Engineer: This site on the bacterial DUF5615 domain-containing protein mixes exposed hydrophobic side chains with acidic and basic ones. How can an antibody cover the greasy parts while satisfying the charges around them?

Target: MKVYLDEDLSPVLAGLLRNHGIDATTAQDVGNVQLEDRAQLAYAAREGRAIVTANVIDFIALAHGAIATNTEHAGIVLVPSSFRGDEFHAIADAIFQALKPYRGGLHGLVLYLRRE

Starting antibody Fv: VH: EVQLQESGPSLVKPSQTLSLTCSVTGDSLTDDLWSWIRKFPGNKLEYMGYIDNGGKTAYHPSLKSRISITRDTSKNQYYLQLNSVTTEDTATYYCASDFKFVWGAGTTVTVSS VL: DIVLTQSPATLSVTPGDSVSLSCRASQSISKYLHWYQQKSHESPRLLIKYADELESGIPSRFSGSGSGTDFTLSINSVETEDFGMYFCQQSLRGPSTFGGGTKLEIK

Analyst: Every structure and binding effect here is a model's prediction rather than a measurement. Numbering runs sequentially along each chain. Antibody residues are marked heavy or light, and the rest are the target's.

Engineer: Heavy Phe99 lies against Val12, Leu16, Phe88 and His89, light Leu92 touches Glu87, and heavy Gly54 has no steady partner. What do heavy Gly54Asn, heavy Phe99Val and light Leu92Lys do?

Analyst: Predicted binding is stronger, so this becomes the reference, the design that further edits build on. Heavy Asn54 meets Pro11 and hydrogen-bonds to Gln28, heavy Val99 rests on Gly15 and Leu16, and light Lys92 forms a salt bridge with Glu87, though near Arg115. Any of these might contribute.

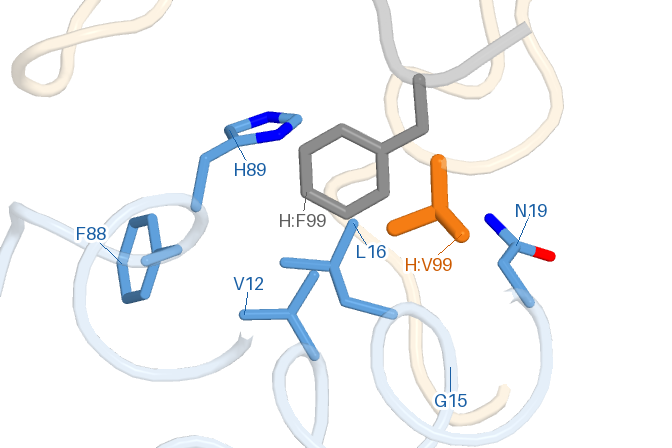
Heavy Phe99Val near Gly15, Leu16 and His89, with the old side chain gray, the new orange and target residues blue. Only one of the repeated predictions is pictured each time, with dashes for its possible hydrogen bonds; a bond that most other predictions lack is treated as absent in the text.

Engineer: Heavy Asp31 pairs with Arg18 near Asp29, light Ser91 hydrogen-bonds to His89, and light Gly94 bonds to Asp86, backbone to backbone. What about heavy Asp31Ser with light Ser91Thr and Gly94Ser?

Analyst: The design ranks far lower. The antibody shifts, heavy Ser31 only grazes Val12, light Thr91 grazes His89, and light Ser94 has no stable contact. The lost polar links probably share the blame.

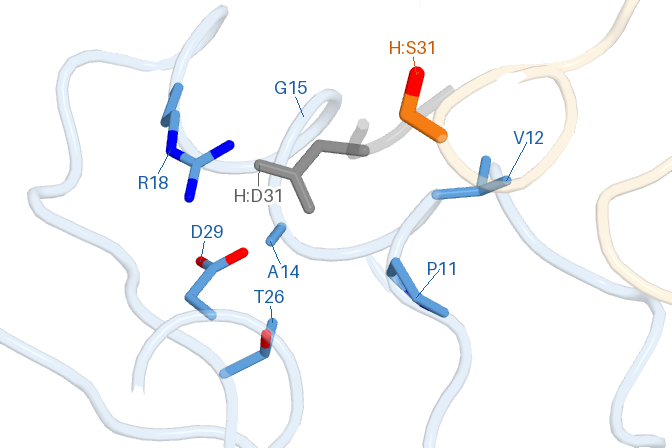
Heavy Asp31Ser near Val12, Arg18 and Asp29.

Engineer: Heavy Tyr50 rests on Phe88. How does heavy Tyr50Met fare alone?

Analyst: Predicted binding is much weaker. No reliable binding arrangement emerges, so new contacts are unknown. Tyrosine's particular shape may suit Phe88 in a way flexible methionine cannot copy.

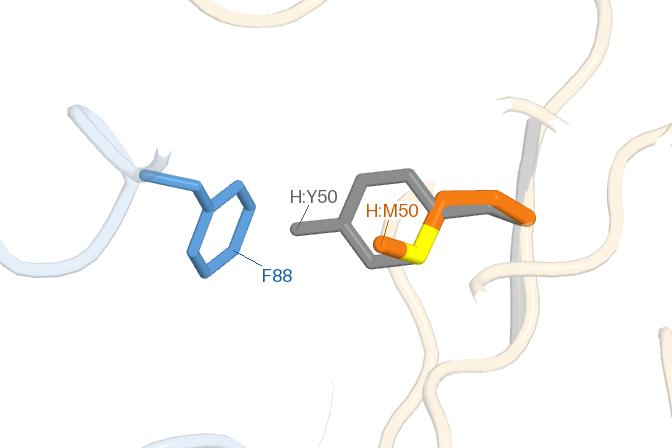
Heavy Tyr50Met beside Phe88, overlaid on the reference pose.

Engineer: And heavy Asp31Arg, heavy Tyr50Trp and light Ser91Thr, where the old residues meet Arg18, Phe88 and His89 respectively?

Analyst: The modelled interaction gets much weaker. In a shifted pose, heavy Arg31 pairs with Asp29 but sits near Arg18, heavy Trp50 touches Asp86 and Phe88, and light Thr91 hardly reaches His89. Light Lys31 also loses its salt bridge to Asp93. Repulsion from Arg18 is one plausible cause.

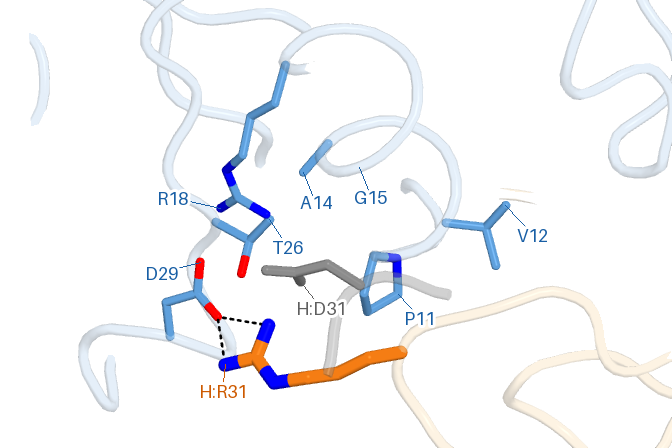
Heavy Asp31Arg near Arg18 and Asp29.

Engineer: What of heavy Tyr50Ser, heavy Asn54Arg and light Gly94Ala? The originals contact Phe88, Pro11 and Gln28, and the Asp86 backbone.

Analyst: The predicted effect is strongly negative, with no dependable pose. Losing heavy Tyr50 could be enough, given the methionine result, so the other edits cannot be judged.

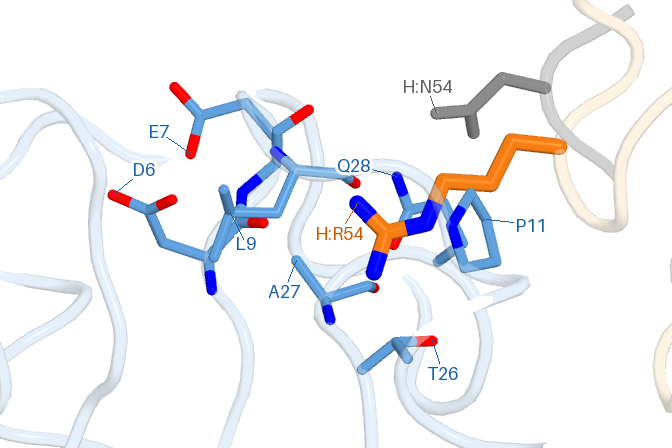
Heavy Asn54Arg near Pro11 and Gln28, overlaid on the reference pose.

Engineer: Heavy Leu33 covers Val12 and Phe88, light Arg93 touches Arg84, and light Gly94 holds Asp86. What follows from heavy Leu33Glu with light Arg93Ser and Gly94Asp?

Analyst: This ranks far lower, and its placement is uncertain. Burying a carboxylate against hydrophobic residues is a likely cost, though that edit is not isolated.

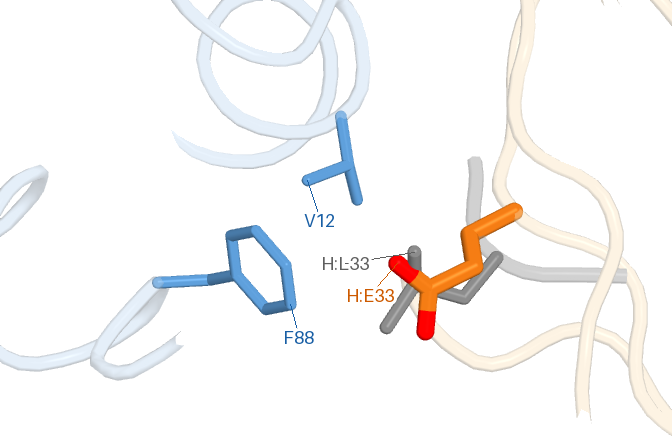
Heavy Leu33Glu near Val12 and Phe88, overlaid on the reference pose.

Engineer: Heavy Asp32 grazes Val12. Light Tyr32 lies on His89 and Ala90 and hydrogen-bonds to Asp93, while light Tyr50 bonds to His89. How about heavy Asp32Phe with light Tyr32Phe and Tyr50Gly?

Analyst: Predicted binding is far weaker, without a trustworthy pose. Both tyrosine hydroxyls and one of their rings disappear, which may undo the hold on His89 and Asp93.

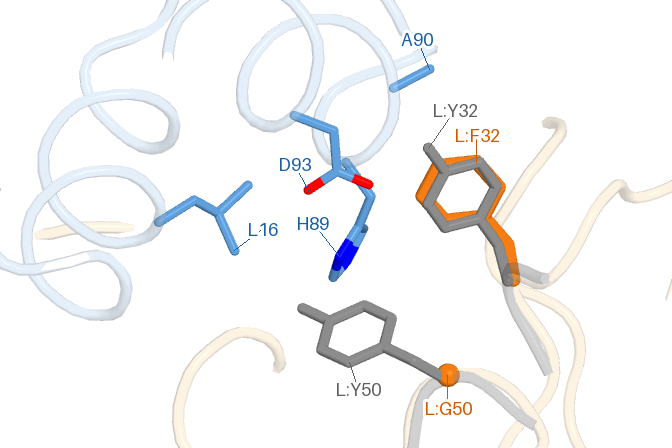
Light Tyr32Phe and Tyr50Gly near His89 and Asp93, overlaid on the reference pose.

Engineer: At those same contacts, what do heavy Asp32Asn, light Tyr32Pro and light Tyr50Trp give?

Analyst: A strongly negative predicted effect, again with unresolved contacts. Proline may distort the loop, and tryptophan probably cannot reproduce tyrosine's hydrogen-bond geometry.

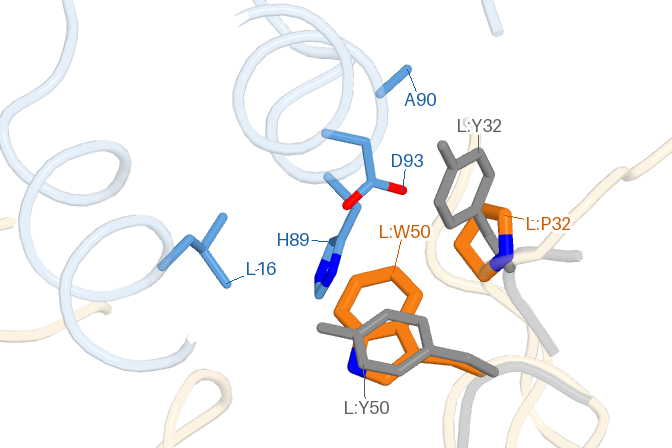
Light Tyr32Pro and Tyr50Trp near His89 and Asp93, overlaid on the reference pose.

Engineer: Heavy Asp52 hydrogen-bonds to Ser10. What does heavy Asp52Glu do?

Analyst: It ranks higher and becomes the reference. Glutamate bonds to the same serine, so the contacts do not explain the gain. Its extra methylene might allow a more relaxed geometry.

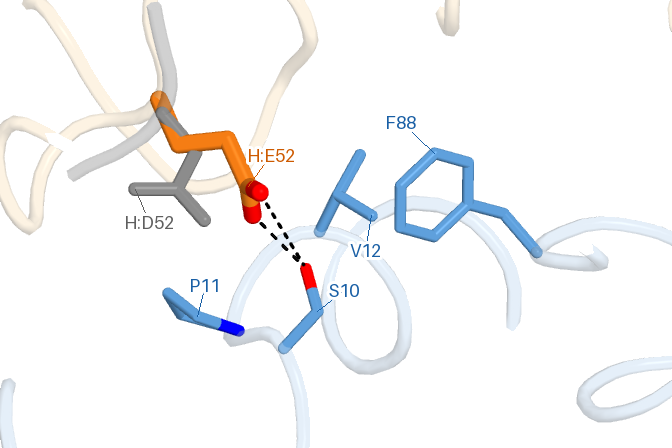
Heavy Asp52Glu near Ser10 and Phe88.

Engineer: Heavy Asp31 now touches Pro11 and Ala14 besides Arg18, heavy Leu33 covers Val12 and Phe88, and heavy Tyr50 meets Phe88. What about heavy Asp31Asn, Leu33Asn and Tyr50Phe?

Analyst: The modelled interaction gets far weaker, and the antibody cannot be placed reliably. A charge, a hydrophobic side chain and a hydroxyl go together, and any might matter.

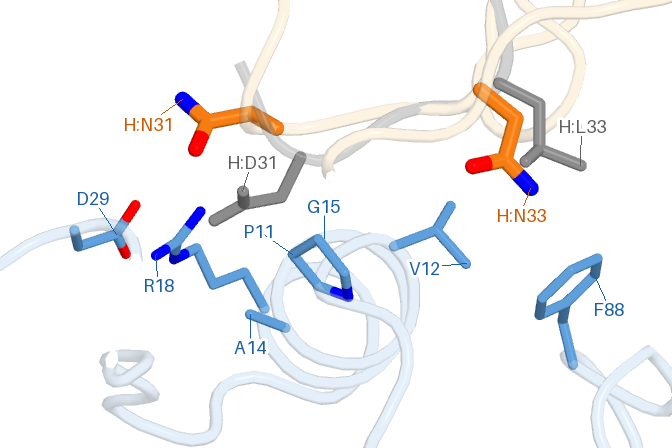
Heavy Asp31Asn and Leu33Asn near Val12, Arg18 and Phe88, overlaid on the reference pose.

Engineer: How do heavy Leu29Phe, heavy Lys100Asn and light Ser96Tyr fare? None of the old residues touches the target consistently.

Analyst: The predicted effect is positive, and all three enter the reference. The new heavy residues still lack steady contacts, and light Tyr96 just brushes Phe88 and His89. However, heavy Glu52 now meets Phe88 and heavy Asp98 hydrogen-bonds to His89, suggesting an indirect benefit through loop positioning.

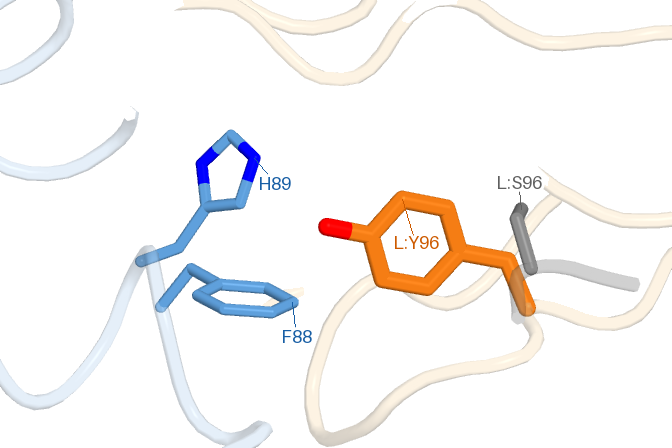
Light Ser96Tyr near Phe88 and His89.

Engineer: Heavy Val99 sits on Gly15 and Leu16, with a backbone hydrogen bond to Asn19. What happens with heavy Val99Phe?

Analyst: Predicted binding is much weaker. Phenylalanine recovers its starting contacts with Val12, Leu16, Phe88 and His89, but the Asn19 bond goes and heavy Asp98 loses His89. This lone edit supports valine here, probably because the ring displaces more useful interactions.

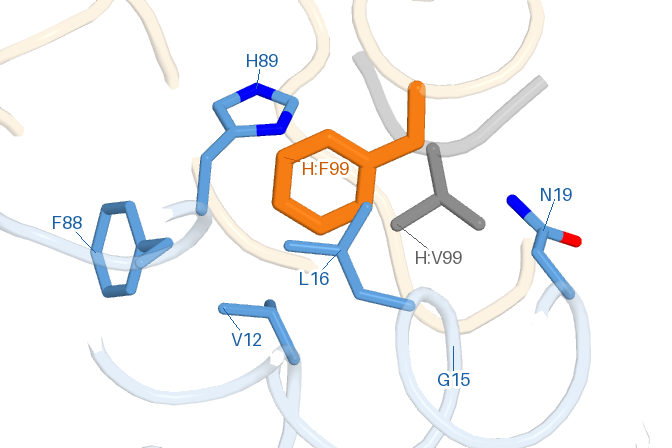
Heavy Val99Phe near Leu16, Asn19 and His89.

Engineer: And heavy Asp31His, heavy Asp98His and light Tyr32His, replacing partners of Arg18, His89 and Asp93 respectively?

Analyst: That design ranks far lower. The pose moves, leaving heavy His31 on Pro11, heavy His98 bonded to His89, and light His32 against His89. Links to Arg18 and Asp93 vanish, as does light Tyr50's bond to His89, which plausibly explains the drop.

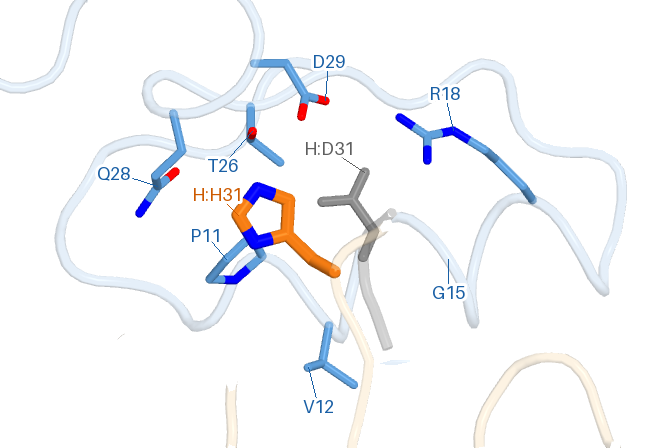
Heavy Asp31His near Pro11 and Arg18.

Engineer: Heavy Phe101 skims His89. What does heavy Phe101Ser change?

Analyst: Predicted binding is about the same, so the reference stays. Serine has no steady contact, while light Tyr96 gains a hydrogen bond to His89. The ring seems dispensable, or that bond compensates.

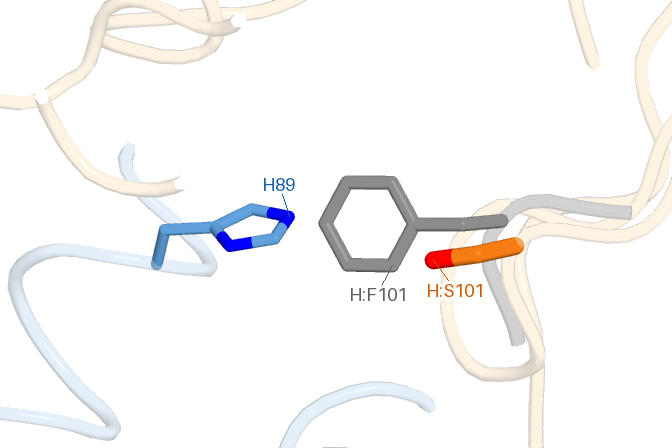
Heavy Phe101Ser near His89.

Engineer: Heavy Asn54 touches Pro11, light Tyr32 bonds to Asp93, and light Arg93 lies against Arg84 and Asp86. What about heavy Asn54Leu with light Tyr32Trp and Arg93Gly?

Analyst: The modelled interaction gets weaker. Heavy Leu54 meets Pro11 and Gln28, and light Trp32 covers His89, Ala90 and Asp93 without the hydrogen bond. Light Gly93 scarcely reaches Asp86, and light Lys92 loses its Glu87 salt bridge. The added packing apparently cannot repay those losses.

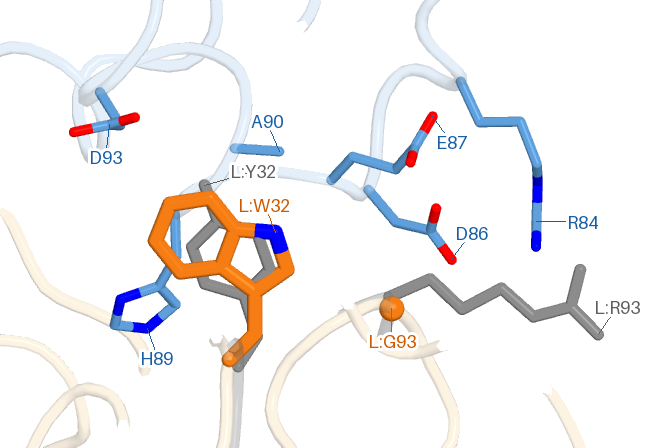
Light Tyr32Trp and Arg93Gly near Arg84, Asp86, His89 and Asp93.

Engineer: Which design is best overall?

Analyst: The one carrying heavy Leu29Phe, Asp52Glu, Gly54Asn, Phe99Val and Lys100Asn, with light Leu92Lys and Ser96Tyr. It ranks far higher than the start, with a confidently predicted interface.

Its sequences: VH: EVQLQESGPSLVKPSQTLSLTCSVTGDSFTDDLWSWIRKFPGNKLEYMGYIENNGKTAYHPSLKSRISITRDTSKNQYYLQLNSVTTEDTATYYCASDVNFVWGAGTTVTVSS VL: DIVLTQSPATLSVTPGDSVSLSCRASQSISKYLHWYQQKSHESPRLLIKYADELESGIPSRFSGSGSGTDFTLSINSVETEDFGMYFCQQSKRGPYTFGGGTKLEIK

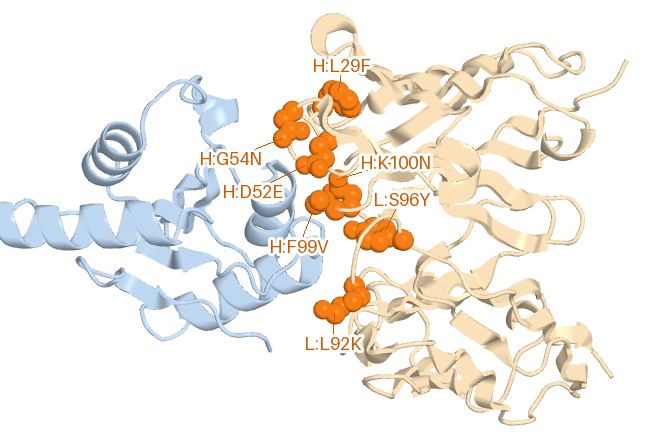
The final complex, with the target pale blue, the antibody pale orange and side chains changed from the start as orange spheres.

Engineer: What does this target want from a binder?

Analyst: From single edits, the predictions favor compact valine at heavy 99 against Gly15 and Leu16, tyrosine at heavy 50 against Phe88, and glutamate at heavy 52 for Ser10.

Less directly, grouped edits favor hydrophobic heavy Leu33 over Val12 and Phe88, and complementary charges: heavy Asp31 for Arg18, light Lys92 for Glu87 and light Lys31 for Asp93. They also favor hydrogen-bond partners, with heavy Asp98 and light Tyr50 at His89, light Tyr32 at Asp93, and light Gly94 along the Asp86 backbone.

The predictions argue against a bulky ring at heavy 99 and, more tentatively, against polar residues at heavy 33, positive charge beside Arg18, and trading hydrogen bonds for extra packing.